Q: The target is a lipocalin-like domain-containing protein from Cyclobacteriaceae.

Target sequence: MNRLPLFILILGLFSCNLDGNETSPSTNISVAELTEDLVQNSGLRVVQFIEDGVDETSDYTGFIFNFSTDGRVTATRNDQVVSGTYRVFRDDGETELAMIFPANSVLNEFTDDWYFRGKTNNRITFEDDDPDDDLDRIVFEY

Starting minibinder: QDESRRIRARLKRLSRAIRNRNADYEALAELLEQLAEQVDDSDPYAIAMVAKLRRRIERRMARQ

Predicted complex (target, then binder):
């Protein structure tokens, strides 16, 4: 609260209203649309995973993520199955994907609130936090 | 609800502090363990985040 710098209040407080009523879809997706993208596309693969500025994509190659309408997500690789939960919501003008995987699982690094950053026909990009020196990013491909 | 949201917010703030390469990681580790004592055993998100942040601090210290 009293730790918010004045420049953050100027830049971060206004929503899309300042730029008018543009329908720019890349970084301002509805909860309903993002949820449909996740649940309707079976077999999401991880094609980029950056953790604390380090590309760890190869640690997760082969996992297939399936999101269910009931808030469950499973990731399967060969005979490994890791089950978690997810929720899509809006907070502070961002649409977020919260995922929870068991603390002792290989996918615990995916546990976080992930901010939607954009999508293409077959890719969805999430980032953990605002930009700084060290990036956290997930790119799903379907 | 309010307590869970506050604990999660503090964990996210700690996660941000860990990204600073000049941070005092011993102090951050102590702060994490203090926060972990406040985590409800029935809060799977907070439990998972504490485990994640412990590993992140360990990796940062090993990079020194």
């Amino acid at each position: 609260m009293n730790r918010l710098p004045l420049f953050i209040l100027i830049l971060g407080l206004f929503s899309c209203n300042l730029d008018g009523n543009e329908t720019s879809p890349s970084t301002n997706i509805s909860v309903a649309e993002l949820t449909e993208d996740l649940v309707q596309n079976s077999g999401l693969r991880v094609v980029q995973f950056i953790e604390d500025g380090v590309d760890e994509t190869s640690d997760y190659t082969g996992f297939i993520f399936n999101f269910s309408t009931d808030g469950r997500v499973t990731a399967t690789r060969n005979d490994q199955v890791v089950s978690g939960t997810y929720r899509v919501f809006r907070d502070d003008g961002e649409t977020e994907l919260a995922m929870i995987f068991p603390a002792n699982s290989v996918l615990n690094e995916f546990t976080d609130d992930w901010y939607f950053r954009g999508k293409t026909n077959n890719r969805i990009t999430f980032e953990d936090d605002d930009p700084d020196d060290d990036l956290d990013r997930i790119v799903f491909e379907y | 609800q309010d307590e869970s949201r506050r604990i999660r917010a503090r964990l996210k703030r700690l996660s941000r502090a860990i990204r600073n390469r000049n941070a005092d990681y011993e102090a951050l580790a102590e702060l994490l363990e203090q926060l972990a004592e406040q985590v409800d055993d029935s809060d799977p998100y907070a439990i998972a985040m504490v485990a994640k942040l412990r590993r992140r601090i360990e990796r940062r210290m090993a990079r020194q």

A: All structures and binding effects here are computational predictions, with no experimental measurements behind them.

Q: I'm tempted to drop p.Ala48Leu from the panel. Would that mean missing a better binder?

A: No, predicted binding falls sharply. The binder's Ala48, in helix 3, nestles against target Ala103 and Thr111, and its backbone hydrogen-bonds to target Asn108. With leucine, no reliable binding arrangement emerges, probably because it is too bulky for the space. The starting design remains the template for the next round.

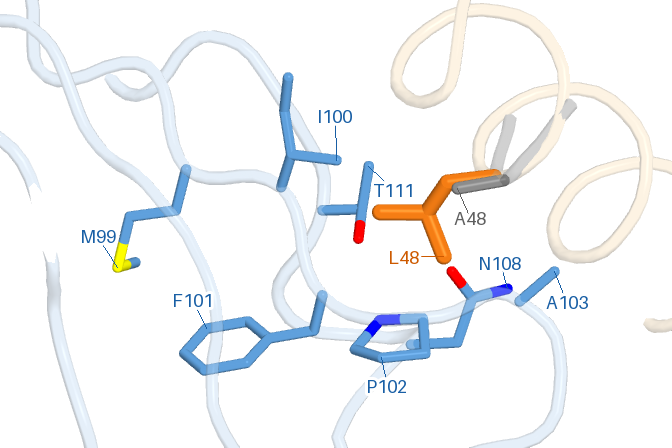
p.Ala48Leu overlaid on the earlier pose near target Ala103, Asn108 and Thr111, with the old side chain gray, the new one orange and target residues blue. These views use one predicted model apiece and draw its polar contacts as dashes; some don't hold up in repeat predictions, and the text doesn't count them.

Q: Does p.Arg59Lys make the binder less effective?

A: No, it is predicted to be more effective and becomes the template. Arg59, in helix 3, forms salt bridges with target Glu51 and Glu109; lysine keeps Glu51 and trades Glu109 for Glu56. Binder Arg19 and Arg56 gain contacts with target Asp134 and Asp52 respectively, while binder Arg63 loses its bridge to Asp52. Lysine's compact charged tip may suit this acidic cluster better.

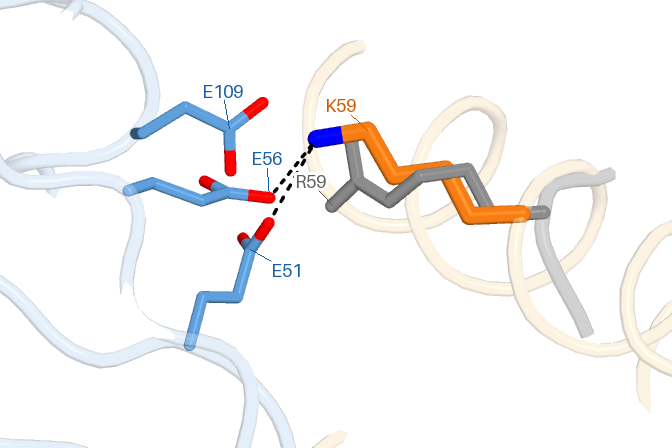
p.Arg59Lys with target Glu51, Glu56 and Glu109.

Q: I'm thinking about p.Lys52Arg+p.Lys59Tyr. Worth it?

A: Probably not; a large drop in binding is predicted. Binder Lys52, in helix 3, hydrogen-bonds to the backbone of target Glu109 and Thr111 and pairs with Asp112. Arginine's broader tip may not fit there, and tyrosine gives up the charge at 59. The variant's placement is uncertain, and neither mutation can be blamed individually.

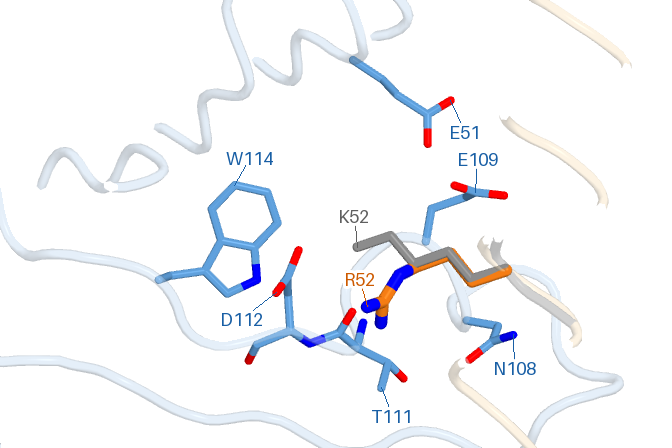
p.Lys52Arg overlaid on the earlier pose near target Glu109, Thr111 and Asp112.

Q: Would skipping p.Tyr45Asn mean missing a better binder?

A: No, expected binding is far weaker. Tyr45, in helix 3, rests against target Ile100 and Thr111, whereas asparagine reaches only Ile100. Binder Lys52 and Lys59 pick up polar contacts, but these apparently cannot replace the broad surface of the ring.

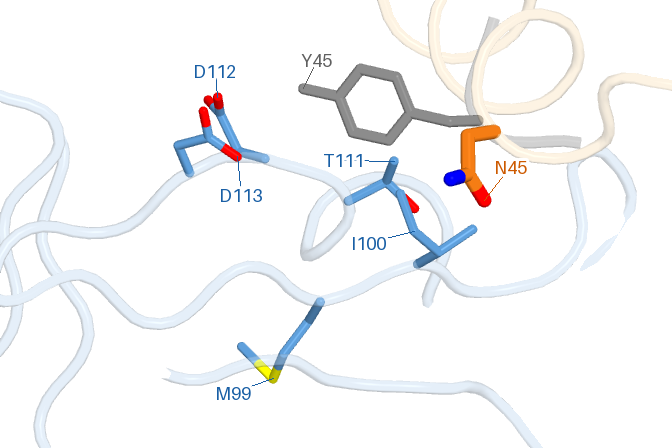
p.Tyr45Asn with target Ile100, Thr111 and Asp112.

Q: Does p.Arg19Tyr+p.Arg55Ala weaken binding?

A: Yes, the predicted loss is large. Binder Arg19, in helix 1, forms salt bridges with target Asp128 and Asp136, and Arg55, in helix 3, with target Glu109. Both charges disappear, and the variant finds no convincing position on the target. This round cannot show which loss matters more.

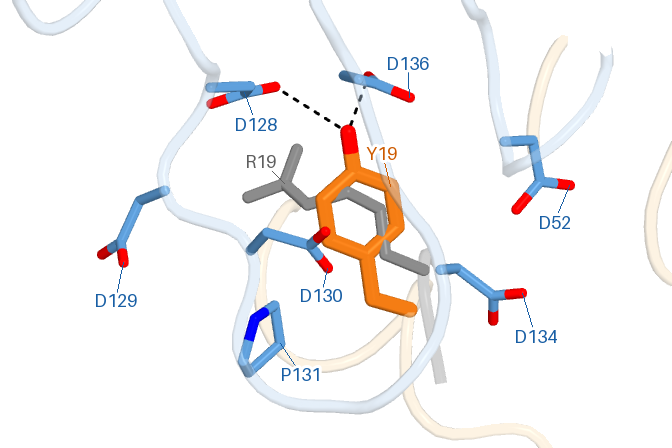
p.Arg19Tyr near target Asp128, Asp134 and Asp136.

Q: Is p.Ala48Ser worth trying?

A: Probably, yes. A gain in binding is predicted, and it joins p.Arg59Lys in the template. Serine keeps alanine's contacts with target Thr111 and Asn108 and adds hydrogen bonds to the backbone of Phe101 and Ala103. It seems small enough to fit where leucine does not, while its hydroxyl satisfies nearby polar groups.

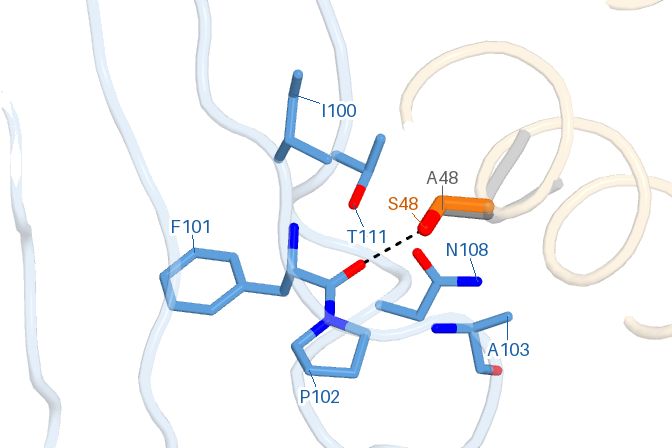
p.Ala48Ser with target Phe101, Ala103, Asn108 and Thr111.

Q: If I drop p.Tyr45Gln+p.Ser48Gln, do I miss an improvement?

A: No, computed binding declines steeply, and no dependable pose results. The binder gives up both the ring against target Ile100 and the serine bonded to the target backbone. Either could be costly: losing the ring and enlarging residue 48 have each fared badly alone.

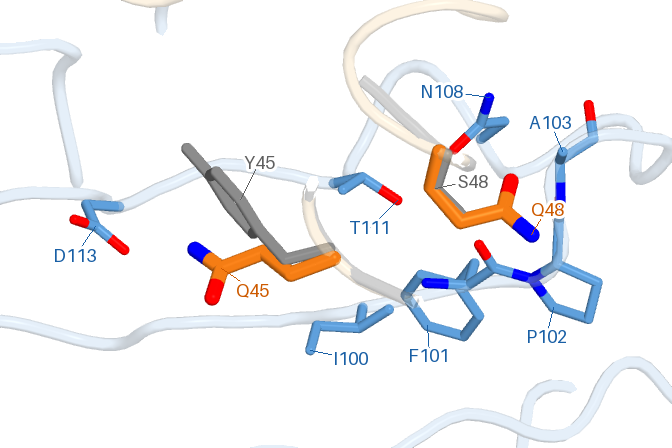
p.Tyr45Gln+p.Ser48Gln overlaid on the earlier pose near target Ile100, Phe101 and Ala103.

Q: Does p.Lys52Trp+p.Arg56Leu render the binder less effective?

A: Yes, far less, by prediction. Binder Lys52 pairs with target Asp112, while Arg56, one helical turn along, bridges to target Glu51, Asp52, Glu109 and Asp136. Hydrophobic replacements cannot form salt bridges, which may explain why the complex no longer takes a definite shape. Their separate effects are unknown.

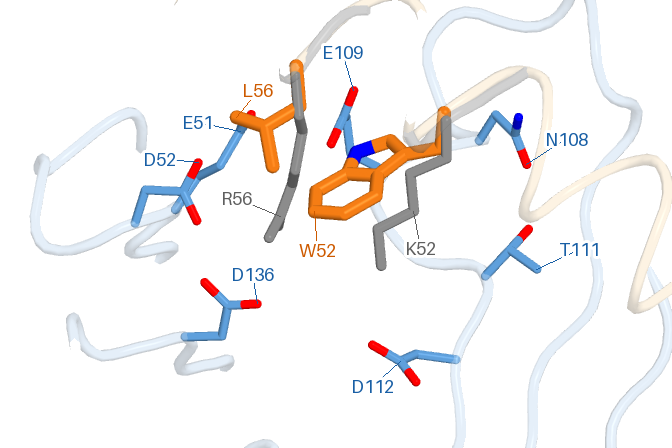
p.Lys52Trp+p.Arg56Leu overlaid on the earlier pose near target Glu51, Asp52, Glu109 and Asp112.

Q: What about p.Arg19Asn+p.Met49Ser?

A: Probably not worth it; binding is expected to fall a long way. Binder Arg19 pairs with target Asp128, and Met49, in helix 3, lies against target Thr111 and Asp112. The shorter replacements remove charge and packing surface together, so the cause is unresolved, and the variant cannot be placed with confidence.

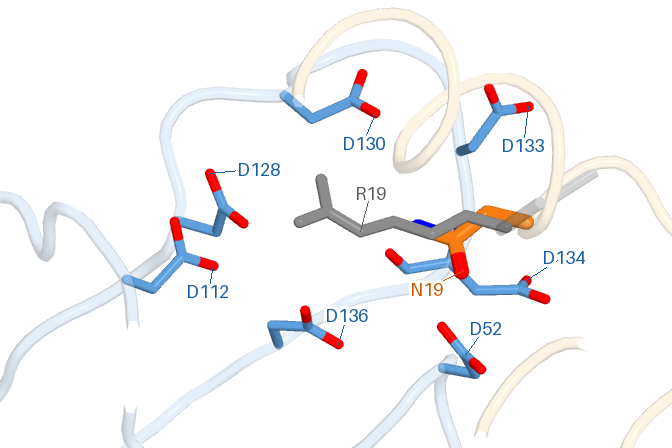
p.Arg19Asn overlaid on the earlier pose near target Asp128, Asp133 and Asp136.

Q: Would leaving out p.Arg16Gln cost me a better binder?

A: No, it is predicted to bind about the same, so the template stands. Arg16, in helix 1, leans on target Asp130 without a salt bridge in this template, and glutamine only grazes Asp133. This charge appears dispensable.

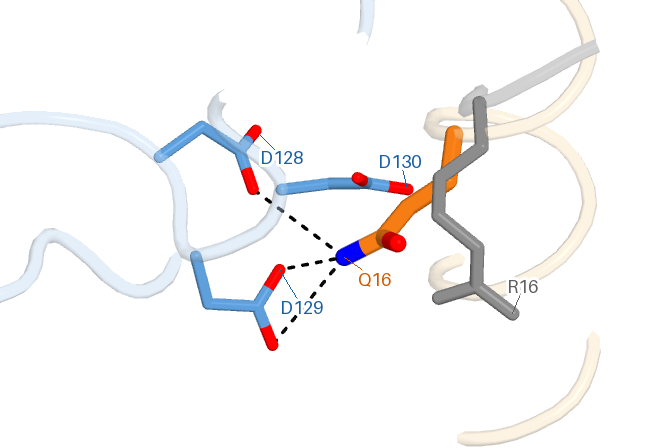
p.Arg16Gln with target Asp128, Asp129 and Asp130.

Q: Does p.Arg19Tyr alone reduce binding?

A: No, it is modelled as about equally effective and is not carried forward. Tyrosine loses arginine's bridge to target Asp128 but contacts Asp52 and hydrogen-bonds to Asp136, which may compensate. This points toward p.Arg55Ala, or the combination, as the earlier problem, although the template has since changed.

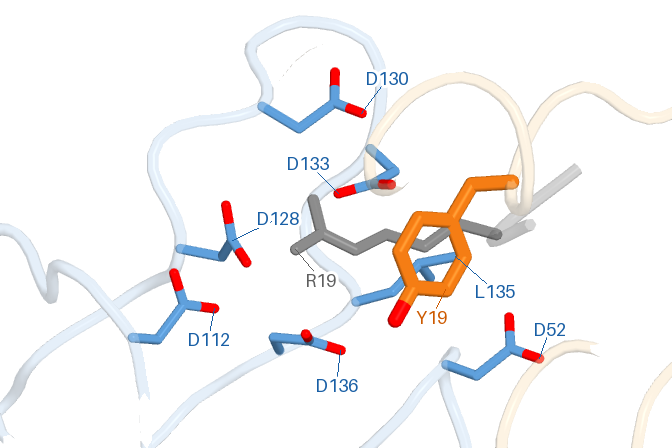
p.Arg19Tyr with target Asp52, Asp128 and Asp136.

Q: I'm considering p.Arg56Glu. Worth it?

A: Probably not; predicted binding is much weaker. The binder loses Arg56's salt bridges to target Glu51, Asp52, Glu109 and Asp136, and puts a negative charge beside Glu51 and Glu109. Attraction likely turns into repulsion.

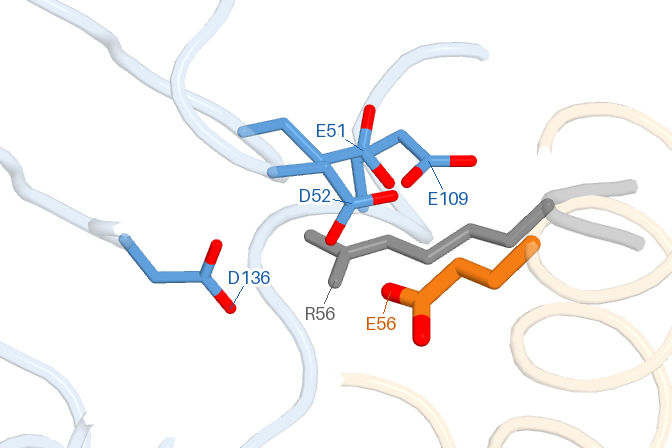
p.Arg56Glu with target Glu51, Asp52, Glu109 and Asp136.

Q: I'm tempted to drop p.Asn20Arg+p.Arg21Lys. Would I miss anything?

A: Yes, keep it; it is predicted to bind better, and both mutations enter the template. In the binder loop after helix 1, Asn20 brushes target Asp133 and Arg21 bridges to Asp134. Neither replacement touches the target consistently, so contacts don't explain the gain. The added positive charge might help at a distance, but neither mutation can take individual credit.

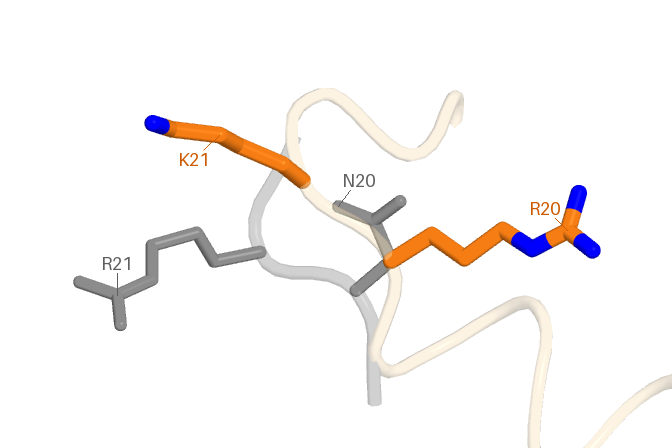
p.Asn20Arg+p.Arg21Lys, with the old binder overlaid on the new pose and no target residue near enough to draw.

Q: Does p.Pro44Asp make the binder less effective?

A: No, computed binding is about equal, and the template keeps proline. Either residue, in helix 3, only skims target Ile100. A negative charge seems tolerable at this edge of the interface.

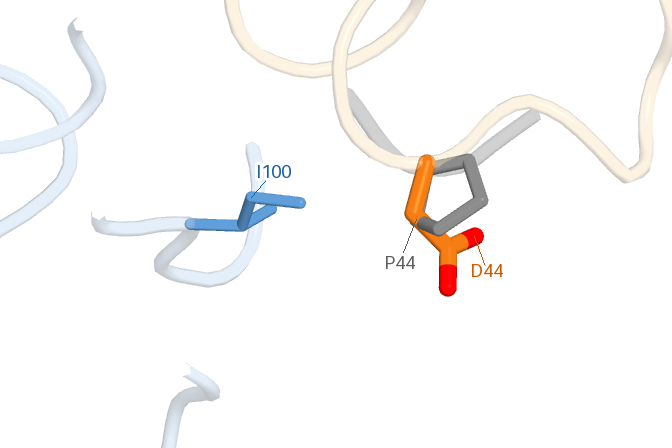
p.Pro44Asp with target Ile100.

Q: Is p.Leu28Val worthwhile?

A: Probably not; binding is predicted to fall. Neither residue has lasting contact with the target from helix 2. Elsewhere, binder Arg63 loses its hold on target Asp52 while Arg56 gains one. Valine is smaller and less suited to helices, so it may disturb the binder's own fold.

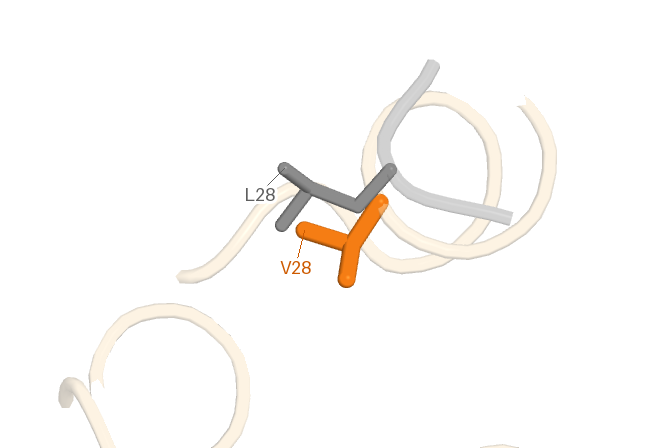
p.Leu28Val, with no target residue near enough to draw.

Q: Would dropping p.Lys12Leu+p.Ile47Val mean missing a better binder?

A: No, expected binding declines. Binder residue 12, in helix 1, stays at the fringe of target Asp113, with leucine also grazing Asp112. Residue 47, in helix 3, just reaches target Ala103 either way. Contacts elsewhere shift in both directions and offer no clear explanation; lost charge or poorer helix packing could contribute.

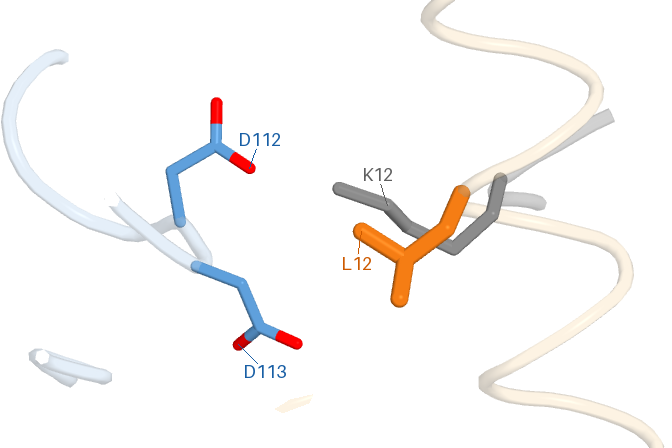
p.Lys12Leu with target Asp112 and Asp113.

Q: Which design comes out best overall?

A: The one carrying p.Asn20Arg+p.Arg21Lys+p.Ala48Ser+p.Arg59Lys. It is predicted to bind far better than the start, with a confidently modelled interface.

Final sequence: QDESRRIRARLKRLSRAIRRKNADYEALAELLEQLAEQVDDSDPYAISMVAKLRRRIEKRMARQ

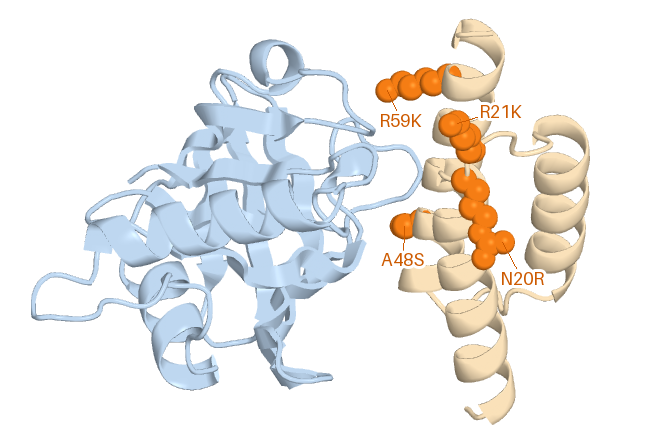
The final complex, with the target pale blue, the binder pale orange and side chains that differ from the start as orange spheres.

Q: What does this target want from a binder?

A: The predictions favor a helix that packs closely at one end and presents positive charges along the rest. In binder helix 3, that means a broad ring at 45 against target Ile100 and Thr111, with Met49 alongside, and a small residue at 48, preferably serine for bonding to the target backbone.

Further along, binder Lys52, Arg55, Arg56, Lys59, Arg60 and Arg63 meet the acidic surface formed by target Glu51, Asp52, Glu56, Glu109, Asp112, Asp134 and Asp136. Arg56 has the clearest individual support, and lysine outperforms arginine at 59; the case for the others rests on contacts or paired mutations. Binder positions 16, 19 and 44 tolerate the single mutations tried, and the loop favors Arg20 with Lys21.

The predictions argue against bulk at 48, a small polar residue at 45, negative charge at 56, stripping positive charges from helix 3, and shortening Leu28, even though it lies outside the interface.